The starting design was an antibody Fv against the PH domain of human Arf-GAP with Rho-GAP domain, ANK repeat and PH domain-containing protein 2. All structures and binding outcomes here were computed, not measured.

Target: KKVKSGWLDKLSPQGKRMFQKRWVKFDGLSISYYNNEKEMYSKGIIPLSAISTVRVQGDNKFEVVTTQRTFVFRVEKEEERNDWISILLNALK

Starting design: VH: QVQLVQSGAEVKKPGASVKVSCKASGYIFTYRNVHWVRQAPGQGLEWMGYIDPEDGETKYNEKFKGKATMTSDTSASTAYMELSSLRSDDTAVYYCAREFIENGQYQTYWGQGTTVTVSS VL: DIVMTQSPSTLSASVGDRVTITCKASQSIILLLAWYQQKPGKAPKLLISDANRLASGVPSRFSGSGSGTEFTLTISSLQPDDFATYFCQQLFNFPFTFGQGTKLEIK

This is the structural model for those sequences.
């Protein structure tokens, strides 16, 4: 079962949209995001069961689409973006 | 109801330029990408790129960089694509297509197409 | 670029037939495959998103399957309205390439 973690920029849900750095973990069942990698409690969680699809966007971004909300993440390199997308989509299969 | 209405057919000579418009109605234009797709006579579909009307961000298929320029006018709910230095092999139908997310599923609606004919 | 190859290029069939069209990707696109139907002089119409999700308003006789590099579109019982050209498109990485098309004709 493939897992991944790392520092990503995550677009805020508020009216003024800003990217905020988050430590993001995918454990095979959910995406959790934290202020840093030492935090015990996540700021949020996206269960795999809530994810409808994952899509590529420009500027090294990707979307995680749920029925309630679309989450936007950004990474530094295209290869890393594609790896996140691949891991998540393979888990959705 | 979503509608994408494109500008009418164009006949051009080699070397000229053309600007195709794609007006959206029944919808907030600014929050989903507008894609451009071409179809040469008797041929398949070819993705040209997109523009994000929200911030003007574009992504081009490398094949069309320098040929196509995509812009948008949010106040008119209209996306544009300009083709420069036209050649006869630019003869095609040019479609705009817009994505939506409805209940977590992508939906795509297409304009009716704009025929551009380039003849010497 | 990810190359999408459809087979067959042309398919002749009769009303009531079960037809299958195949789309093969030059590298894995996992699930990010859409199917479109296009009739002469008309814009394409989305049939299937994400390999197997039926688009709104599309008859249930259409279905999609596959993952990775090989995908199929199936029409379980062909109707007169289904004679058209069918395209797949990958949405995994830029540029978002289409297959060359499969023309479905009346036998």
């Amino acid at each position: 079962k493939k897992v991944k973690s790392g520092w990503l920029d995550k677009l805020s849900p508020q009216g003024k949209r800003m990217f905020q750095k988050r430590w993001v973990k995918f454990d095979g069942l959910s995406i959790s995001y934290y202020n840093n990698e030492k935090e015990m409690y996540s700021k949020g969680i996206i269960p795999l069961s809530a994810i409808s699809t994952v899509r590529v966007q420009g500027d090294n971004k990707f979307e995680v689409v749920t029925t309630q909300r679309t989450f936007v993440f950004r990474v530094e390199k295209e290869e890393e973006r594609n790896d996140w997308i691949s891991i998540l989509l393979n888990a959705l299969k | 109801q979503v509608q994408l209405v494109q500008s009418g057919a164009e006949v051009k000579k080699p070397g000229a330029s053309v600007k195709v418009s794609c007006k959206a109605s029944g919808y907030i234009f600014t929050y989903r990408n507008v894609h451009w797709v071409r179809q040469a006579p008797g041929q398949g579909l070819e993705w040209m790129g997109y523009i994000d009307p929200e911030d003007g961000e574009t992504k081009y298929n490398e094949k069309f960089k320098g040929k196509a320029t995509m812009t948008s006018d949010t106040s008119a709910s209209t996306a544009y694509m300009e083709l420069s230095s036209l050649r006869s092999d630019d003869t095609a139908v040019y479609y705009c297509a817009r994505e939506f997310i409805e209940n977590g599923q992508y939906q795509t609606y297409w304009g009716q197409g704009t025929t551009v004919t380039v003849s010497s | 670029d990810i190359v999408m190859t459809q087979s067959p290029s042309t398919l002749s069939a009769s009303v009531g037939d079960r037809v299958t069209i195949t789309c093969k990707a030059s590298q894995s696109i996992i699930l990010l495959l859409a199917w479109y139907q296009q009739k002469p002089g008309k814009a394409p119409k989305l049939l299937i998103s994400d390999a197997n999700r039926l688009a709104s308003g599309v008859p249930s006789r259409f279905s999609g399957s596959g993952s990775g590099t090989e995908f199929t579109l199936t029409i379980s019982s062909l109707q007169p309205d289904d004679f058209a050209t069918y395209f797949c498109q990958q949405l995994f990485n830029f540029p978002f390439t289409f297959g060359q098309g499969t023309k479905l004709e009346i036998k």

Binder residues are marked HC (heavy chain) or LC (light chain), and unmarked residues are the target's. Numbering is sequential along each chain.

The heavy chain lay across the target's strands and the loop at Asp59. The light chain reached from those strands to the helix bearing Arg81 and Leu89, and the two chains met over Arg55. Each candidate was made from the template, the best design so far.

## Candidate 1

HC Y106D replaced a tyrosine touching Thr53, Arg55 and Glu63, LC L31W a leucine against Lys93, and LC N93E an asparagine hydrogen-bonded to Arg81. What they produced was far weaker predicted binding. The complex could not be modelled reliably, so no contacts explain the loss.

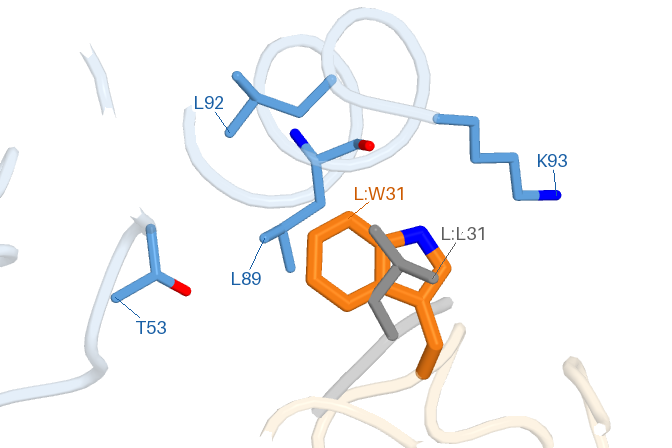
LC L31W near target Thr53, Leu89, Leu92 and Lys93, with the old side chain gray, the new orange and the target's residues blue. The close-ups each come from a single predicted structure, whose polar contacts are dashed; the discussion ignores those that don't recur across predictions.

## Candidate 2

HC Y31D and F100G changed residues without steady contacts, while HC G104L changed a glycine whose backbone bonded to Ser52. Predicted binding improved slightly, and this became the template. HC Leu104 kept that bond and rested against Thr67, while HC Glu99 paired with Arg55. The added packing may have helped, though no mutation was isolated.

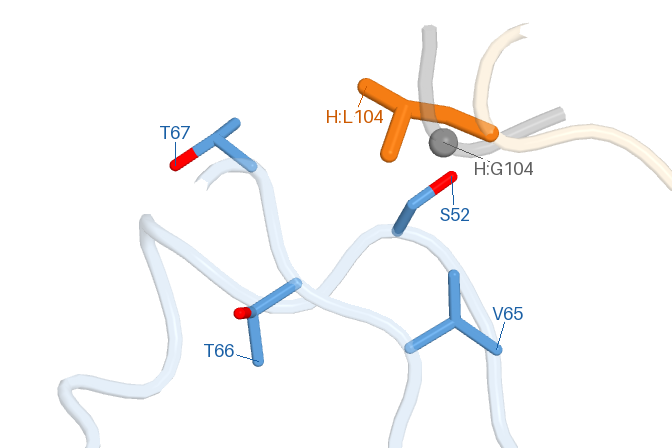
HC G104L near target Ser52 and Thr67.

## Candidate 3

HC E54Y replaced a residue without steady contacts, HC E57S one bonded to Asp59's backbone, and HC Y106L a ring lying against Arg55. The predicted consequence was greatly weakened binding. HC Tyr54 reached Arg17, but HC Ser57 and HC Leu106 only grazed the old partners, perhaps because they were too short.

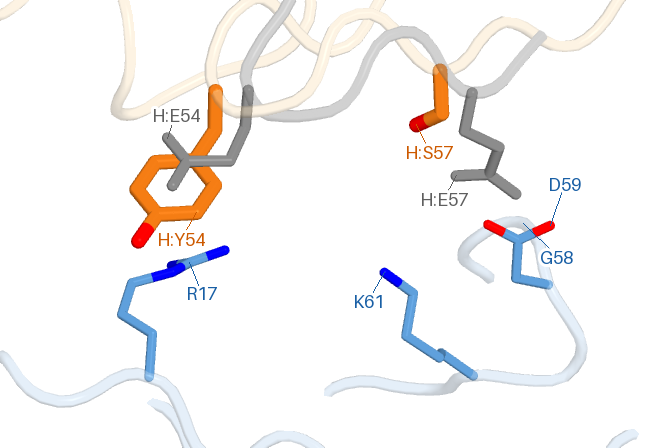
HC E57S and E54Y near target Arg17, Asp59 and Lys61.

## Candidate 4

LC N93R, in CDR-L3, replaced the asparagine bonded to Arg81. On this mutation alone, predicted binding suffered badly. No dependable arrangement of the complex emerged. Placing a long, positive side chain beside Arg81 plausibly turned a hydrogen bond into repulsion.

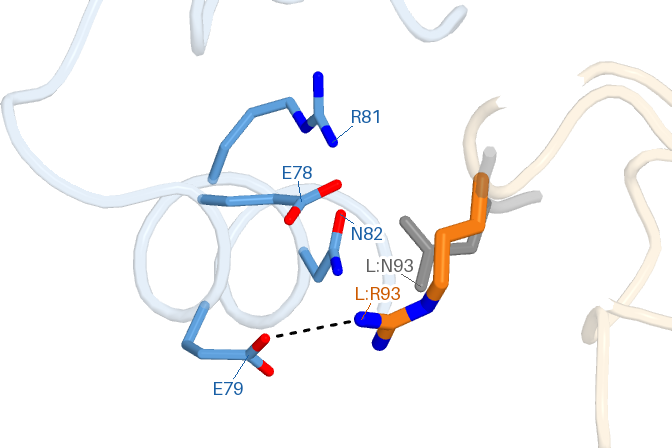
LC N93R near target Glu78, Arg81 and Asn82.

## Candidate 5

HC N33L and LC R53L replaced residues hydrogen-bonded to Gln57 and Ser52, respectively. They produced far weaker modelled binding. HC Leu33 still touched Gln57, LC Leu53 had no steady partner, and bonds to the Gly58 and Asp59 backbone disappeared. Leucine's side chain cannot hydrogen-bond, which probably mattered at one or both sites.

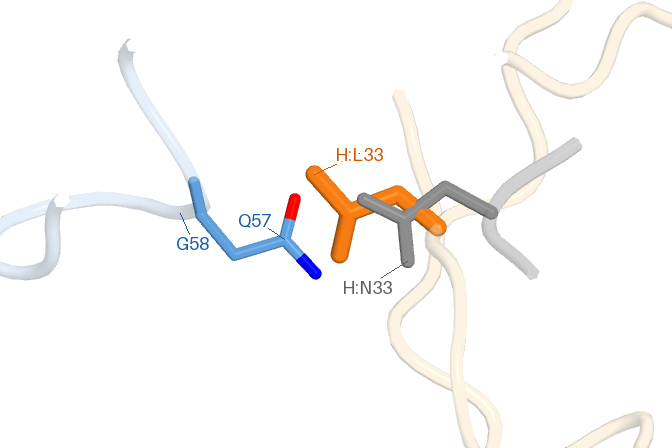
HC N33L near target Gln57 and Gly58.

## Candidate 6

HC L104Q changed the leucine at Ser52 and Thr67, and LC L31Y the one against Lys93. Predicted binding deteriorated sharply versus the template. HC Gln104 kept both partners and LC Tyr31 added a bond to Leu89's backbone, but HC Ile101 and HC Tyr106 came off Arg55. The local gains may have cost CDR-H3 its fit.

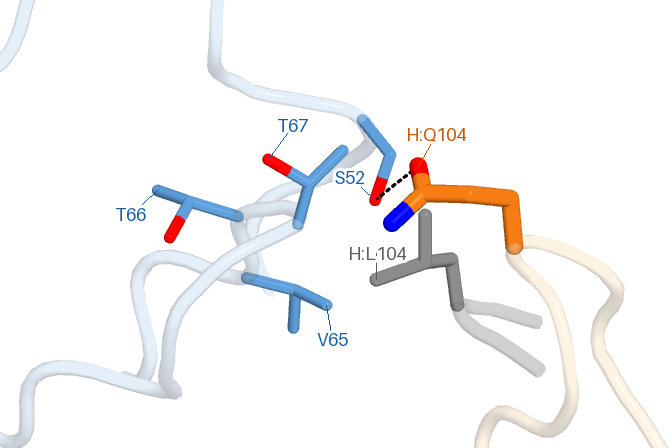
HC L104Q near target Ser52 and Thr67.

## Candidate 7

HC E57H replaced a glutamate that bonded to Asp59's backbone while close to its negative charge. HC L104N replaced the leucine at Ser52 and Thr67. The predicted consequence was slightly strengthened binding, and both were carried forward. HC His57 hydrogen-bonded to Asp59, which HC Tyr50 and HC Lys59 now also engaged, while HC Asn104 kept the old contacts. Relief of repulsion seemed the likelier contribution, but was not tested alone.

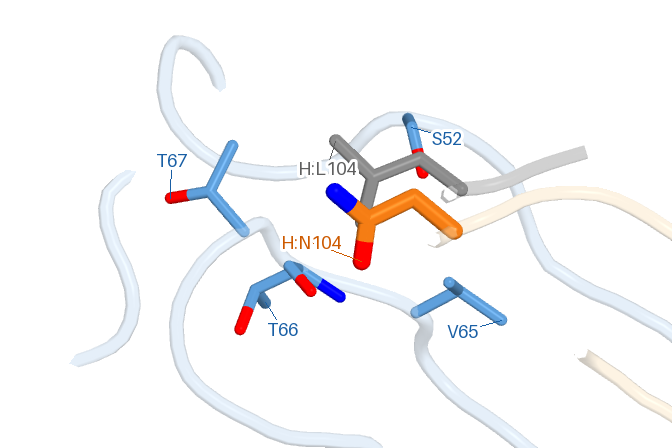
HC L104N near target Ser52 and Thr67.

## Candidate 8

LC I30V shortened a side chain resting on Ser86, Leu89 and Asn90. Predicted binding was essentially unaffected, and the template stayed. Valine retained Ser86 and Leu89, suggesting that the extra methyl group added little.

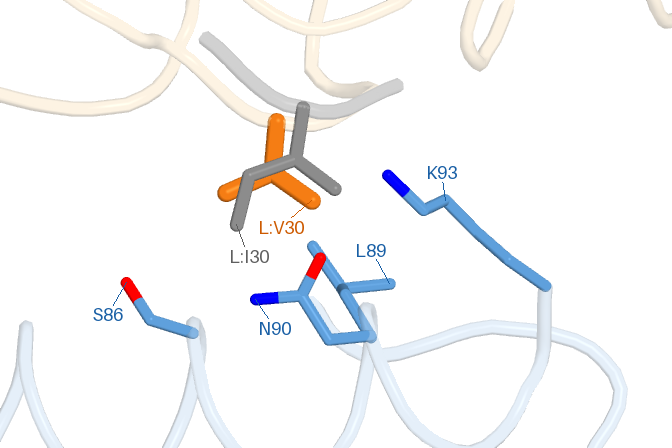
LC I30V near target Ser86, Leu89 and Asn90.

## Candidate 9

HC N104L restored leucine at the contact with Ser52 and Thr67, and LC L91E replaced a leucine that only brushed Val56. Together they produced slightly tighter predicted binding and became the template. HC Leu104 kept the same partners, while LC Glu91 formed a salt bridge to Arg55 as HC Glu99 lost its own. The new acid may have been better placed for that arginine.

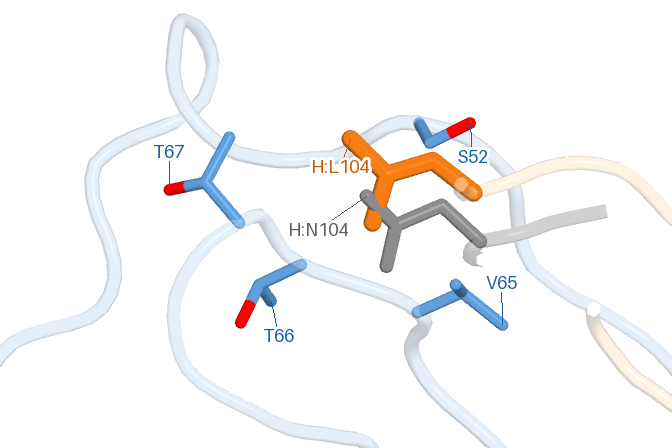
HC N104L near target Ser52 and Thr67.

## Candidate 10

HC Y106E replaced the ring against Arg55, LC D50A the aspartate holding Thr53 and Arg55, and LC N93Y the asparagine bonded to Arg81. Computed binding fell far below the template's. HC Glu106 found no steady partner, LC Ala50 scarcely reached Thr53, and LC Tyr93 only skimmed Asn82. Losing packing, charge pairing and hydrogen bonds together was the probable cause.

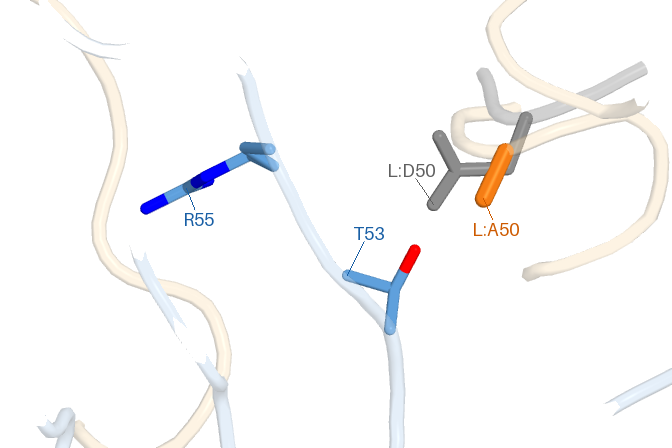
LC D50A near target Thr53 and Arg55.

## Candidate 11

HC I101V and LC L31I altered residues against Val65 and Lys93, and LC D50N neutralized the aspartate at Thr53 and Arg55. The predicted consequence was greatly weakened binding. The hydrophobic contacts survived and LC Asn50 still bonded to Thr53, but Arg55 lost its salt bridges to LC positions 50 and 91. That pointed to the missing charge, without isolating it.

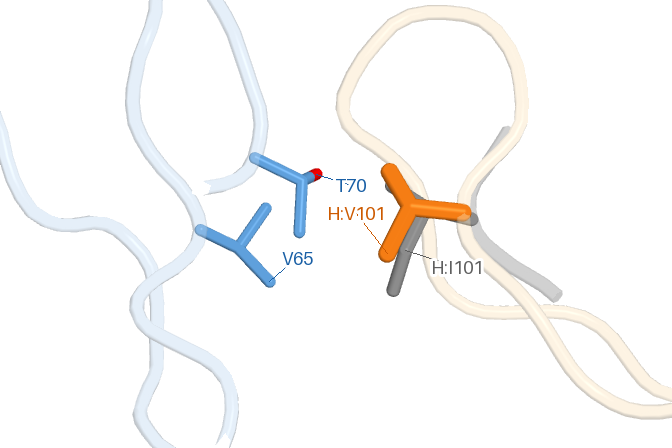
HC I101V near target Val65 and Thr70.

## Candidate 12

LC I30H replaced the isoleucine on Ser86 and Leu89, and LC F92V the ring against Asn82. Here predicted binding suffered. LC His30 added a hydrogen bond to Ser86, but LC Val92 made only glancing contacts and LC Leu31 left Lys93. Looser packing along the helix may have outweighed the new bond.

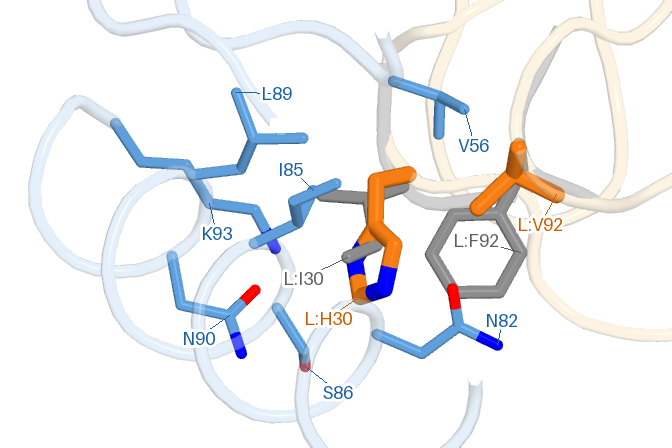
LC I30H and F92V near target Asn82, Ser86 and Leu89.

## Candidate 13

HC L104N, now alone, replaced the leucine at Ser52 and Thr67. It produced practically unaltered predicted binding and was not kept. Asparagine held both partners, suggesting that the gains in candidates 7 and 9 came from HC E57H and LC L91E.

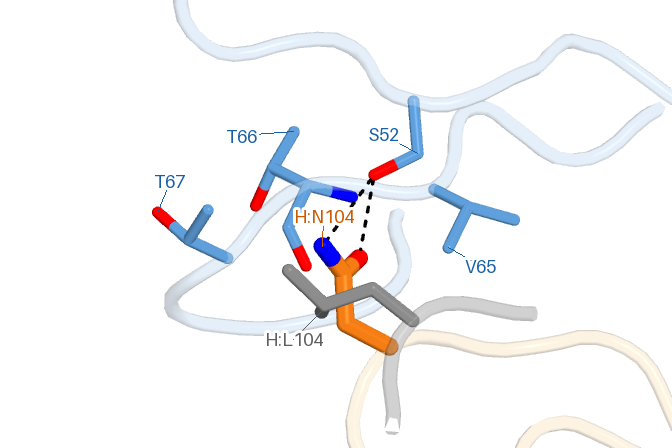
HC L104N near target Ser52, Val65 and Thr67.

## Candidate 14

HC H57S replaced the histidine bonded to Asp59, LC I30V the isoleucine on Ser86 and Leu89, and LC E91L the glutamate paired with Arg55. Modelled binding held about steady, and the template stayed. HC Ser57 and LC Leu91 lost those interactions, while LC Val30 also reached Asn90. HC Glu99 paired with Arg55 again, possibly compensating.

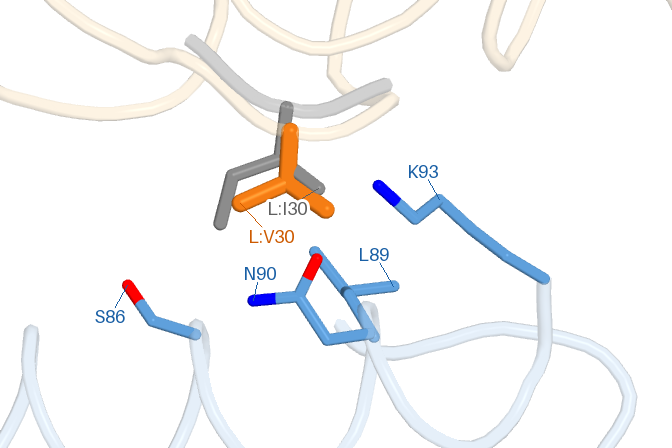
LC I30V near target Ser86, Leu89 and Asn90.

## Candidate 15

LC I30V alone again trimmed the isoleucine on Ser86 and Leu89. The predicted consequence was slightly strengthened binding, and it was kept. Valine held the same partners, and LC Asn93 gained a bond to Asn82. Since the mutation was neutral in candidate 8, its benefit seemed marginal or dependent on context.

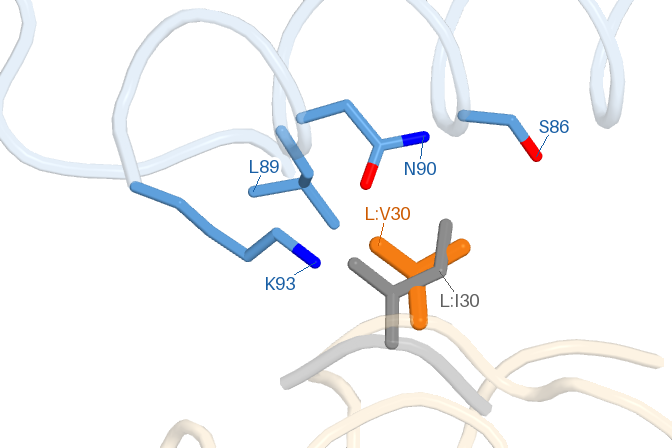
LC I30V near target Ser86, Leu89 and Lys93.

## The resulting design

Candidate 15 was the best overall, carrying HC Y31D, E57H, F100G and G104L with LC I30V and L91E. Its small steps added up to far better predicted binding than the start, with a confidently modelled interface.

Final design: VH: QVQLVQSGAEVKKPGASVKVSCKASGYIFTDRNVHWVRQAPGQGLEWMGYIDPEDGHTKYNEKFKGKATMTSDTSASTAYMELSSLRSDDTAVYYCAREGIENLQYQTYWGQGTTVTVSS VL: DIVMTQSPSTLSASVGDRVTITCKASQSIVLLLAWYQQKPGKAPKLLISDANRLASGVPSRFSGSGSGTEFTLTISSLQPDDFATYFCQQEFNFPFTFGQGTKLEIK

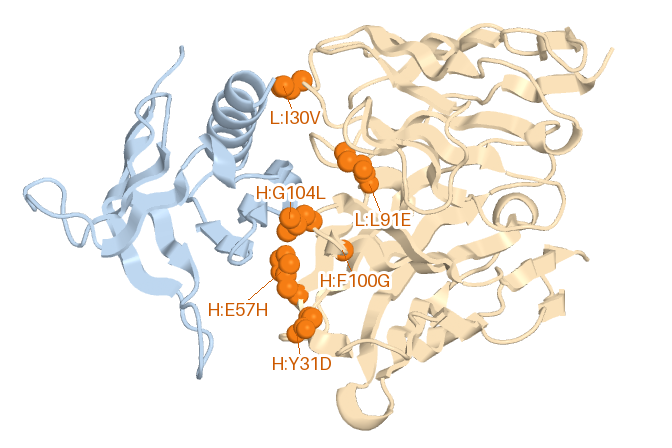
The final complex, with the target pale blue, the binder pale orange and side chains that differ from the start as orange spheres.

The predictions favored surrounding Arg55 with an aromatic ring at HC 106, an acid at LC 50 and a further acid, from LC 91 or HC 99. Along Gln57 to Asp59, they favored hydrogen-bonding side chains at HC 33, 50 and 57, preferably without negative charge beside Asp59. The helix was best matched by modest aliphatic residues at LC 30 to 32, phenylalanine at LC 92 and asparagine at LC 93. Either leucine or asparagine at HC 104 suited Ser52 and Thr67.

The clearest thing to avoid was arginine at LC 93. On evidence from combined mutations only, the predictions also disfavored neutralizing LC Asp50, removing the rings at HC 106 or LC 92, placing large aromatics at LC 31, and exchanging HC Asn33 and LC Arg53 for leucine.